A tryptophan on a short helix marks this site on the polyketide cyclase / dehydrase and lipid transport protein from Chromatiaceae. Around it lie other nonpolar side chains, a hydrophobic pocket between helices and strands, and a rim of charged residues. The binder is a 63-residue minibinder with three helices and a C-terminal tail. None of these designs has been made or assayed, so every structure and binding effect here is a prediction.

Target sequence: MIKAQASTLIRRPPAPVFEFVADNFHRNYPRWSPEVKQFQVLSEGAIRTGWRARQVRVDVGRRTEATFRVSGYEPGRRLSFEGISRPFRVDYRFEPVHHHTRVTFTFELPRLELMWRPFERLIRATVQDSAERLVQNVKRLAEAELPAPDLRSPSGDALD

Starting binder: KLTKEEKLEELKDELEELVKSDKVSDEIKKELKEIVKELEENGDIDKAAEKLFQVIVPEINLF

Each mutant is compared with the template, the best design up to that point. Substitutions always refer to the binder.

What does F63->M do at the end of the tail? It is predicted to diminish binding. The phenylalanine lies among the target's F105, F107, V127, S130 and A131, with a backbone hydrogen bond to S33. Methionine loses this arrangement and only grazes target Y29, F105 and L134. Although nonpolar, its flexible chain seems to settle poorly in the pocket. The starting design remains the template.

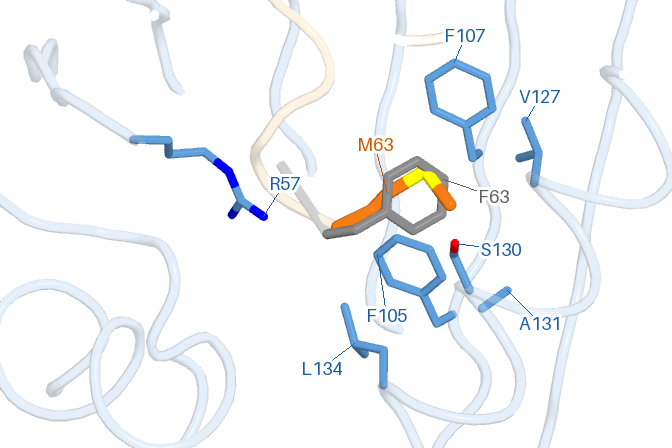
F63->M near target F105, F107 and V127, with the old side chain gray, the new one orange and target residues blue. Each close-up shows one of several predicted models, with close polar atoms joined by dashes; the text goes by what most predictions agree on, which may be fewer bonds.

How does L32->Y, in helix 2, fare? It comes out far behind in the prediction. Leucine rests against the target's tryptophan, W116, whereas the mutant cannot be placed on the target with confidence. A larger ring with a polar hydroxyl may not fit the space that leucine fills.

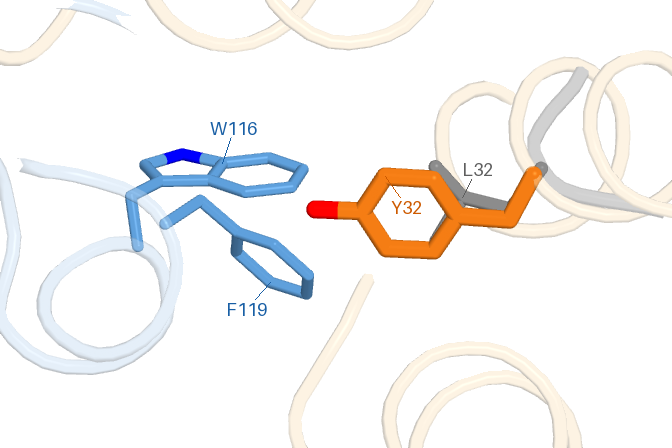
L32->Y overlaid on the earlier design's pose, beside target W116 and F119.

What follows from V55->T in helix 3? The mutant is predicted to bind worse. Threonine has nearly valine's shape, but trades its contact with target W116 for a hydrogen bond to target R62. Binder V24 also leaves W116, and binder E31 loses its salt bridge to R62. The new polar bond apparently does not repay these losses.

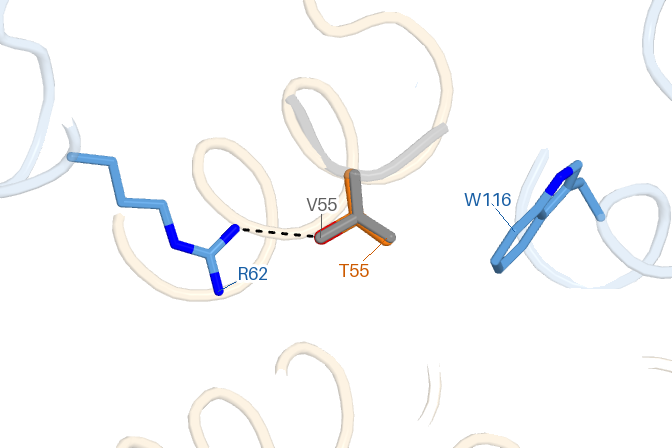
V55->T with target R62 and W116.

What is the effect of L18->W in helix 1? Predicted binding drops sharply. Leucine nestles against the target's M115, W116 and F119, while the tryptophan mutant has no reliable modelled placement. The bulky double ring probably crowds a patch where the target already supplies large side chains.

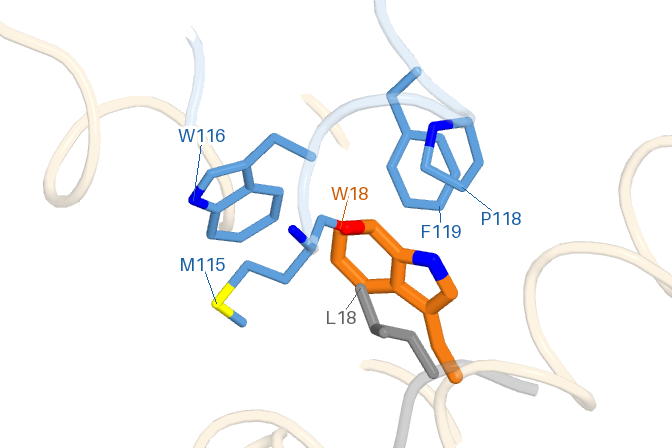
L18->W with target M115, W116, P118 and F119.

How does E50->R, in helix 3, compare? It is predicted to boost binding. Glutamate touches target V60 and forms a salt bridge with target R133. Arginine keeps the V60 contact but puts a positive charge near R133, and binder L18, V24 and L52 each shed some nonpolar contact. These changes do not explain the gain. E50->R is carried forward in the template.

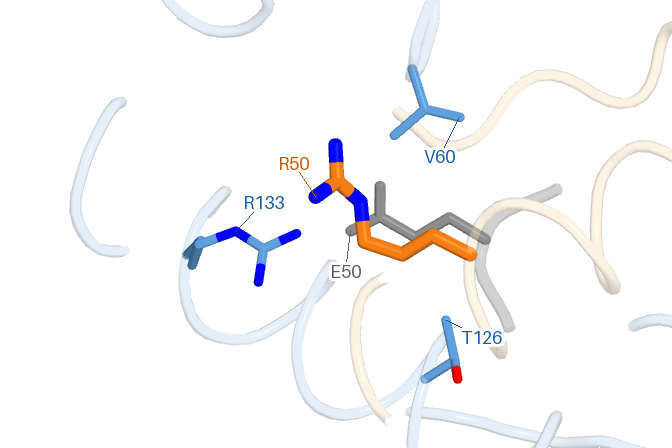
E50->R with target V60, T126 and R133.

What happens with N61->Y in the tail? Predicted binding is essentially unchanged. Asparagine hydrogen-bonds to target Q55 and lies against R57. Tyrosine gives up that bond, stays on R57 and extends to T64 and A66. Broader contact with these strands may roughly offset the lost bond, and the template keeps N61.

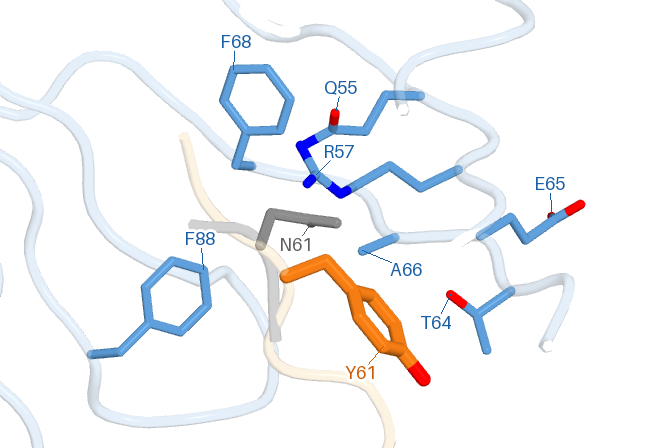
N61->Y with target Q55, R57, T64 and A66.

What does L32->V do in helix 2? This mutant comes out behind in the prediction. The shorter valine loses leucine's contact with target W116 and finds no lasting replacement. Binder V24 also slips off W116, although L52 gains contact there. Together with the tyrosine result, this suggests that the position needs leucine's reach without extra bulk.

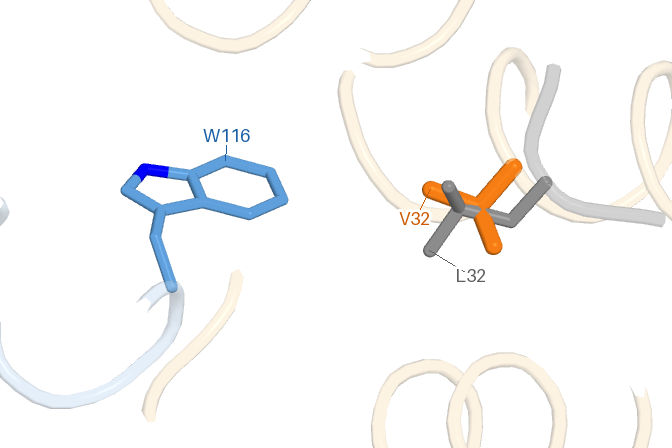
L32->V beside target W116.

How does I28->L, also in helix 2, turn out? It is predicted to bind worse. Both isomers touch target W116, and binder V55 gains a contact with that ring as V24 loses one. The contacts offer no clear reason, though moving the side chain's branch point may disturb the fit around the tryptophan.

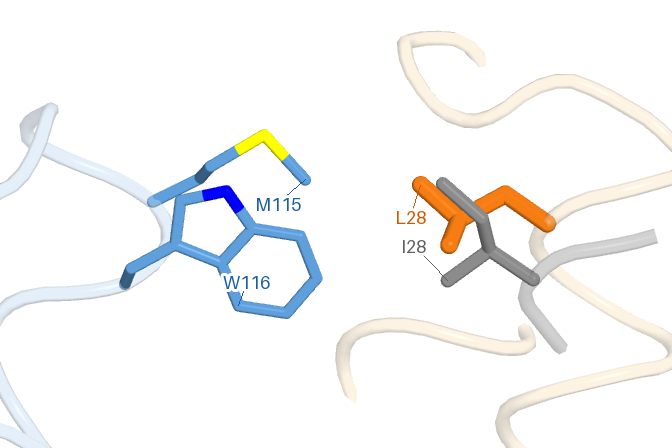
I28->L with target M115 and W116.

What comes of L15->F in helix 1? It is predicted to diminish binding greatly. Phenylalanine meets target F119 just as leucine does, and binder L18, L52 and F53 even add contacts, so the interface does not account for the drop. One possibility is that the larger ring strains the packing between the binder's own helices.

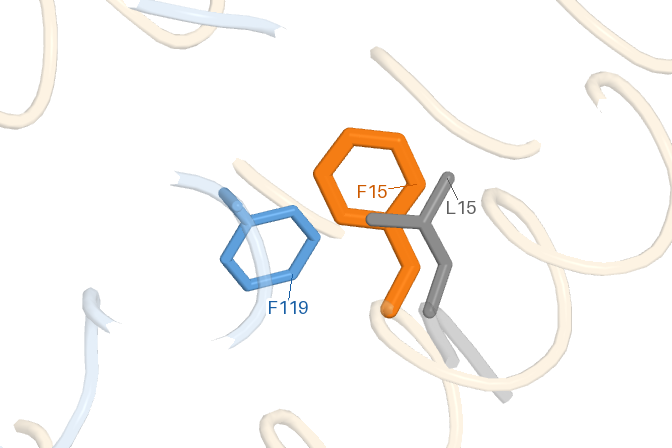
L15->F beside target F119.

What is the result of I56->P at the end of helix 3? The prediction puts it far behind the template. Isoleucine sits among the target's L112, W116 and I123, but no dependable complex emerges with proline. Losing a branched nonpolar side chain from this cluster is a likely cause. Proline also lacks the backbone NH that helical hydrogen bonding uses.

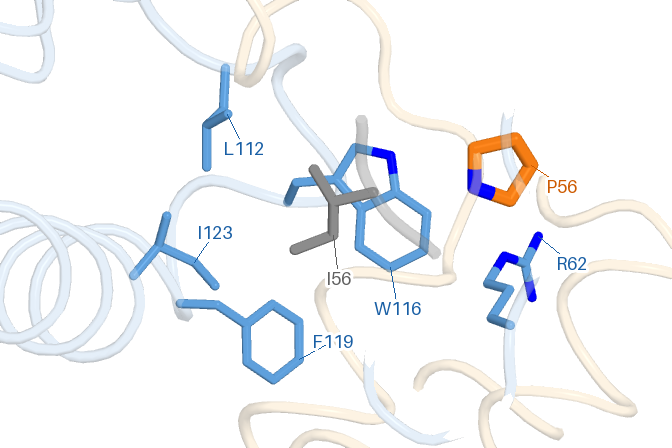
I56->P overlaid on the earlier design's pose, with target L112, W116 and I123.

And I56->E at the same position? This mutant is predicted to bind far worse too. Isoleucine's contacts with target L112, W116 and I123 again give way to an uncertain placement. Glutamate suits helices, but burying its charge among nonpolar groups would be costly. Both substitutions point to a need for hydrophobic filling here.

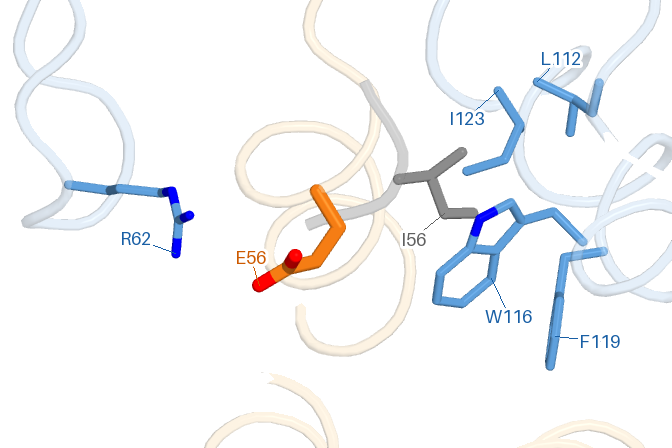
I56->E overlaid on the earlier design's pose, with target L112, W116 and I123.

What does K23->S do in the loop after helix 1? It is predicted to diminish binding. Lysine lies along target M115, which serine only brushes. Binder V24 loses target W116, while V55 gains it and N61 adds a hydrogen bond to target D59. Despite its charged tip, lysine has a long hydrocarbon stem, which probably covers the methionine in a way serine cannot.

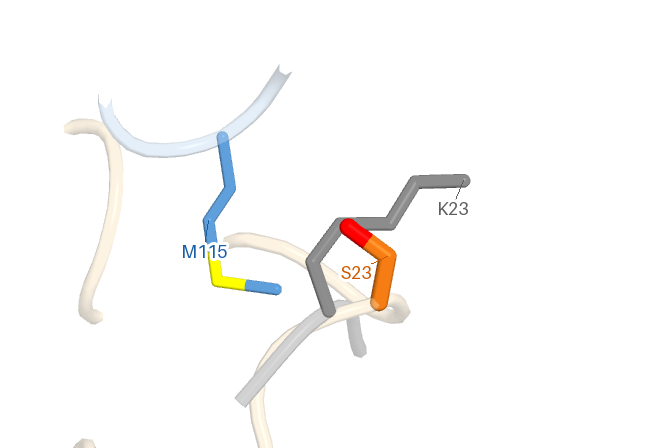
K23->S beside target M115.

How does I45->D, early in helix 3, fare? It falls far behind in the prediction. Isoleucine makes only glancing contact with target L122, and aspartate makes no consistent contact with the target. So small an interface change hardly explains the result. Isoleucine may instead support the binder's own core, where a charge would be disruptive.

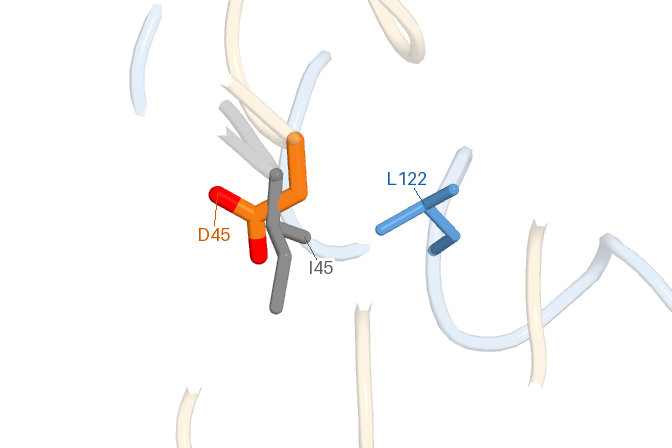
I45->D beside target L122.

What is the effect of V57->Y, just after helix 3? The mutant is predicted to bind better. Valine touches target L109, whereas tyrosine reaches L109, P110 and L112 and hydrogen-bonds to the backbone of P110. Binder L52 also gains target W116 and I123, and F53 gains L109. Tyrosine seems suited to this edge of the site, with a ring to cover nonpolar side chains and a hydroxyl able to meet exposed backbone. The template becomes E50->R/V57->Y.

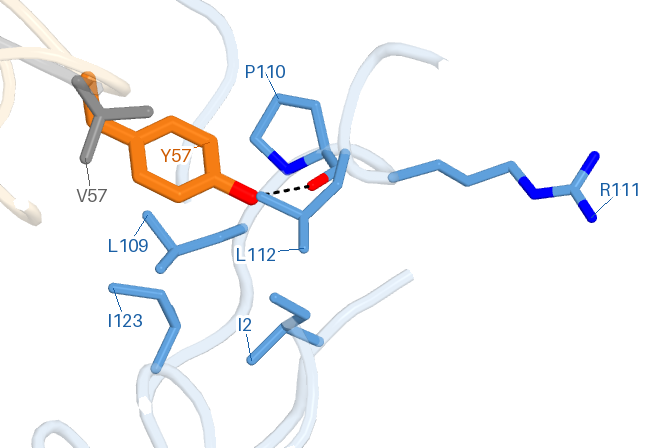
V57->Y with target L109, P110, R111 and L112.

What happens with F63->P at the tail's tip? It comes out about level in the prediction. In the current template, phenylalanine contacts the target's F25, Y29, F68, F88, V90 and F105, with a backbone hydrogen bond to S33. Proline sits against F105, F107 and S130 and bonds to S130 through its backbone, while binder L62 gains T126 and S130. The tail appears to find a comparable arrangement, which it did not with methionine on the earlier template. F63 is retained.

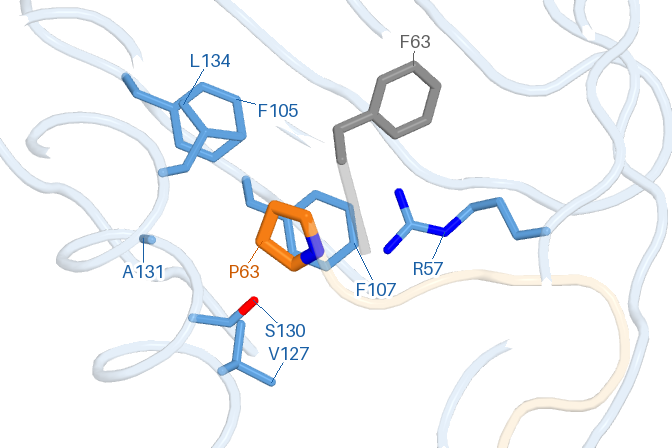
F63->P with target F105, F107, V127 and S130.

What does F53->Y do in helix 3? It makes no appreciable difference to predicted binding. Either ring lies against the target's L109, I123 and V127, although binder R50 loses a salt bridge to target D59 in the mutant. The shared ring probably does the work, with the hydroxyl tolerated. The template keeps F53.

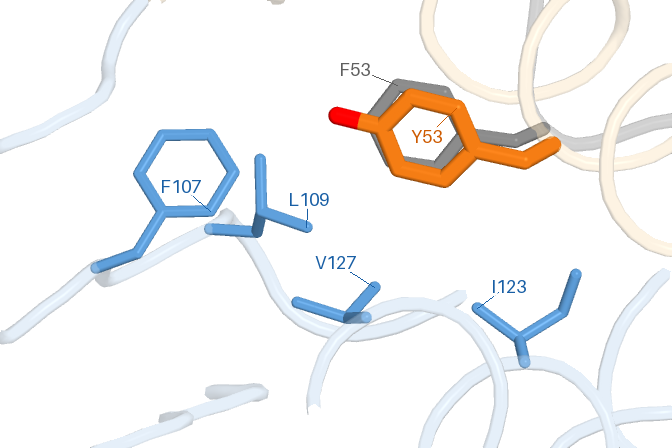
F53->Y with target F107, L109, I123 and V127.

The best design overall is E50->R/V57->Y, which is predicted to bind far better than the starting binder. In its confidently modelled interface, R50 forms salt bridges with the target's E35 and D59. These may explain why arginine is favored despite the nearby R133.

Final binder: KLTKEEKLEELKDELEELVKSDKVSDEIKKELKEIVKELEENGDIDKAARKLFQVIYPEINLF

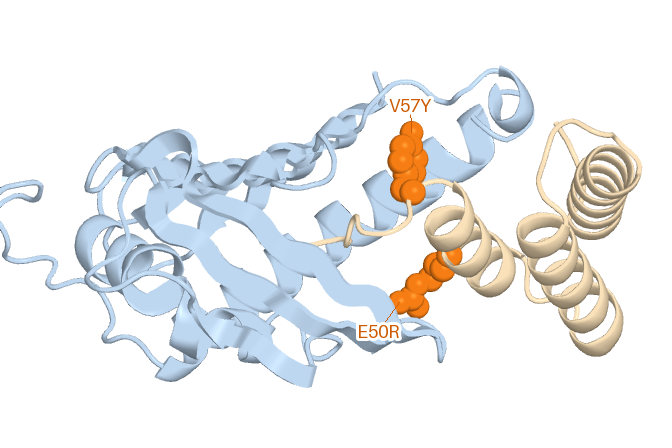
The whole final complex, with the target pale blue, the binder pale orange and the substituted side chains R50 and Y57 as orange spheres.

For this target, the predictions favor a close-fitting nonpolar surface around W116 and F119. Binder L15, L18, I28, L32, V55 and I56 help form it, and each fares better than every replacement tried. Avoid large aromatics at 15, 18 and 32, a shorter side chain at 32, and polar groups at 55 and 56. Proline at 56 and even leucine at 28 are also disfavored. Keep a long side chain at 23 to cover target M115, and a hydrophobic one at 45, probably for the binder's own fold.

Toward the other end of the interface, the predictions favor arginine at 50 near the target's acidic E35 and D59, and tyrosine at 57 against its L109, P110 and L112. Position 53 accepts phenylalanine or tyrosine, and position 61 asparagine or tyrosine. At 63, phenylalanine occupies the target's aromatic pocket and proline does about as well, while methionine is disfavored.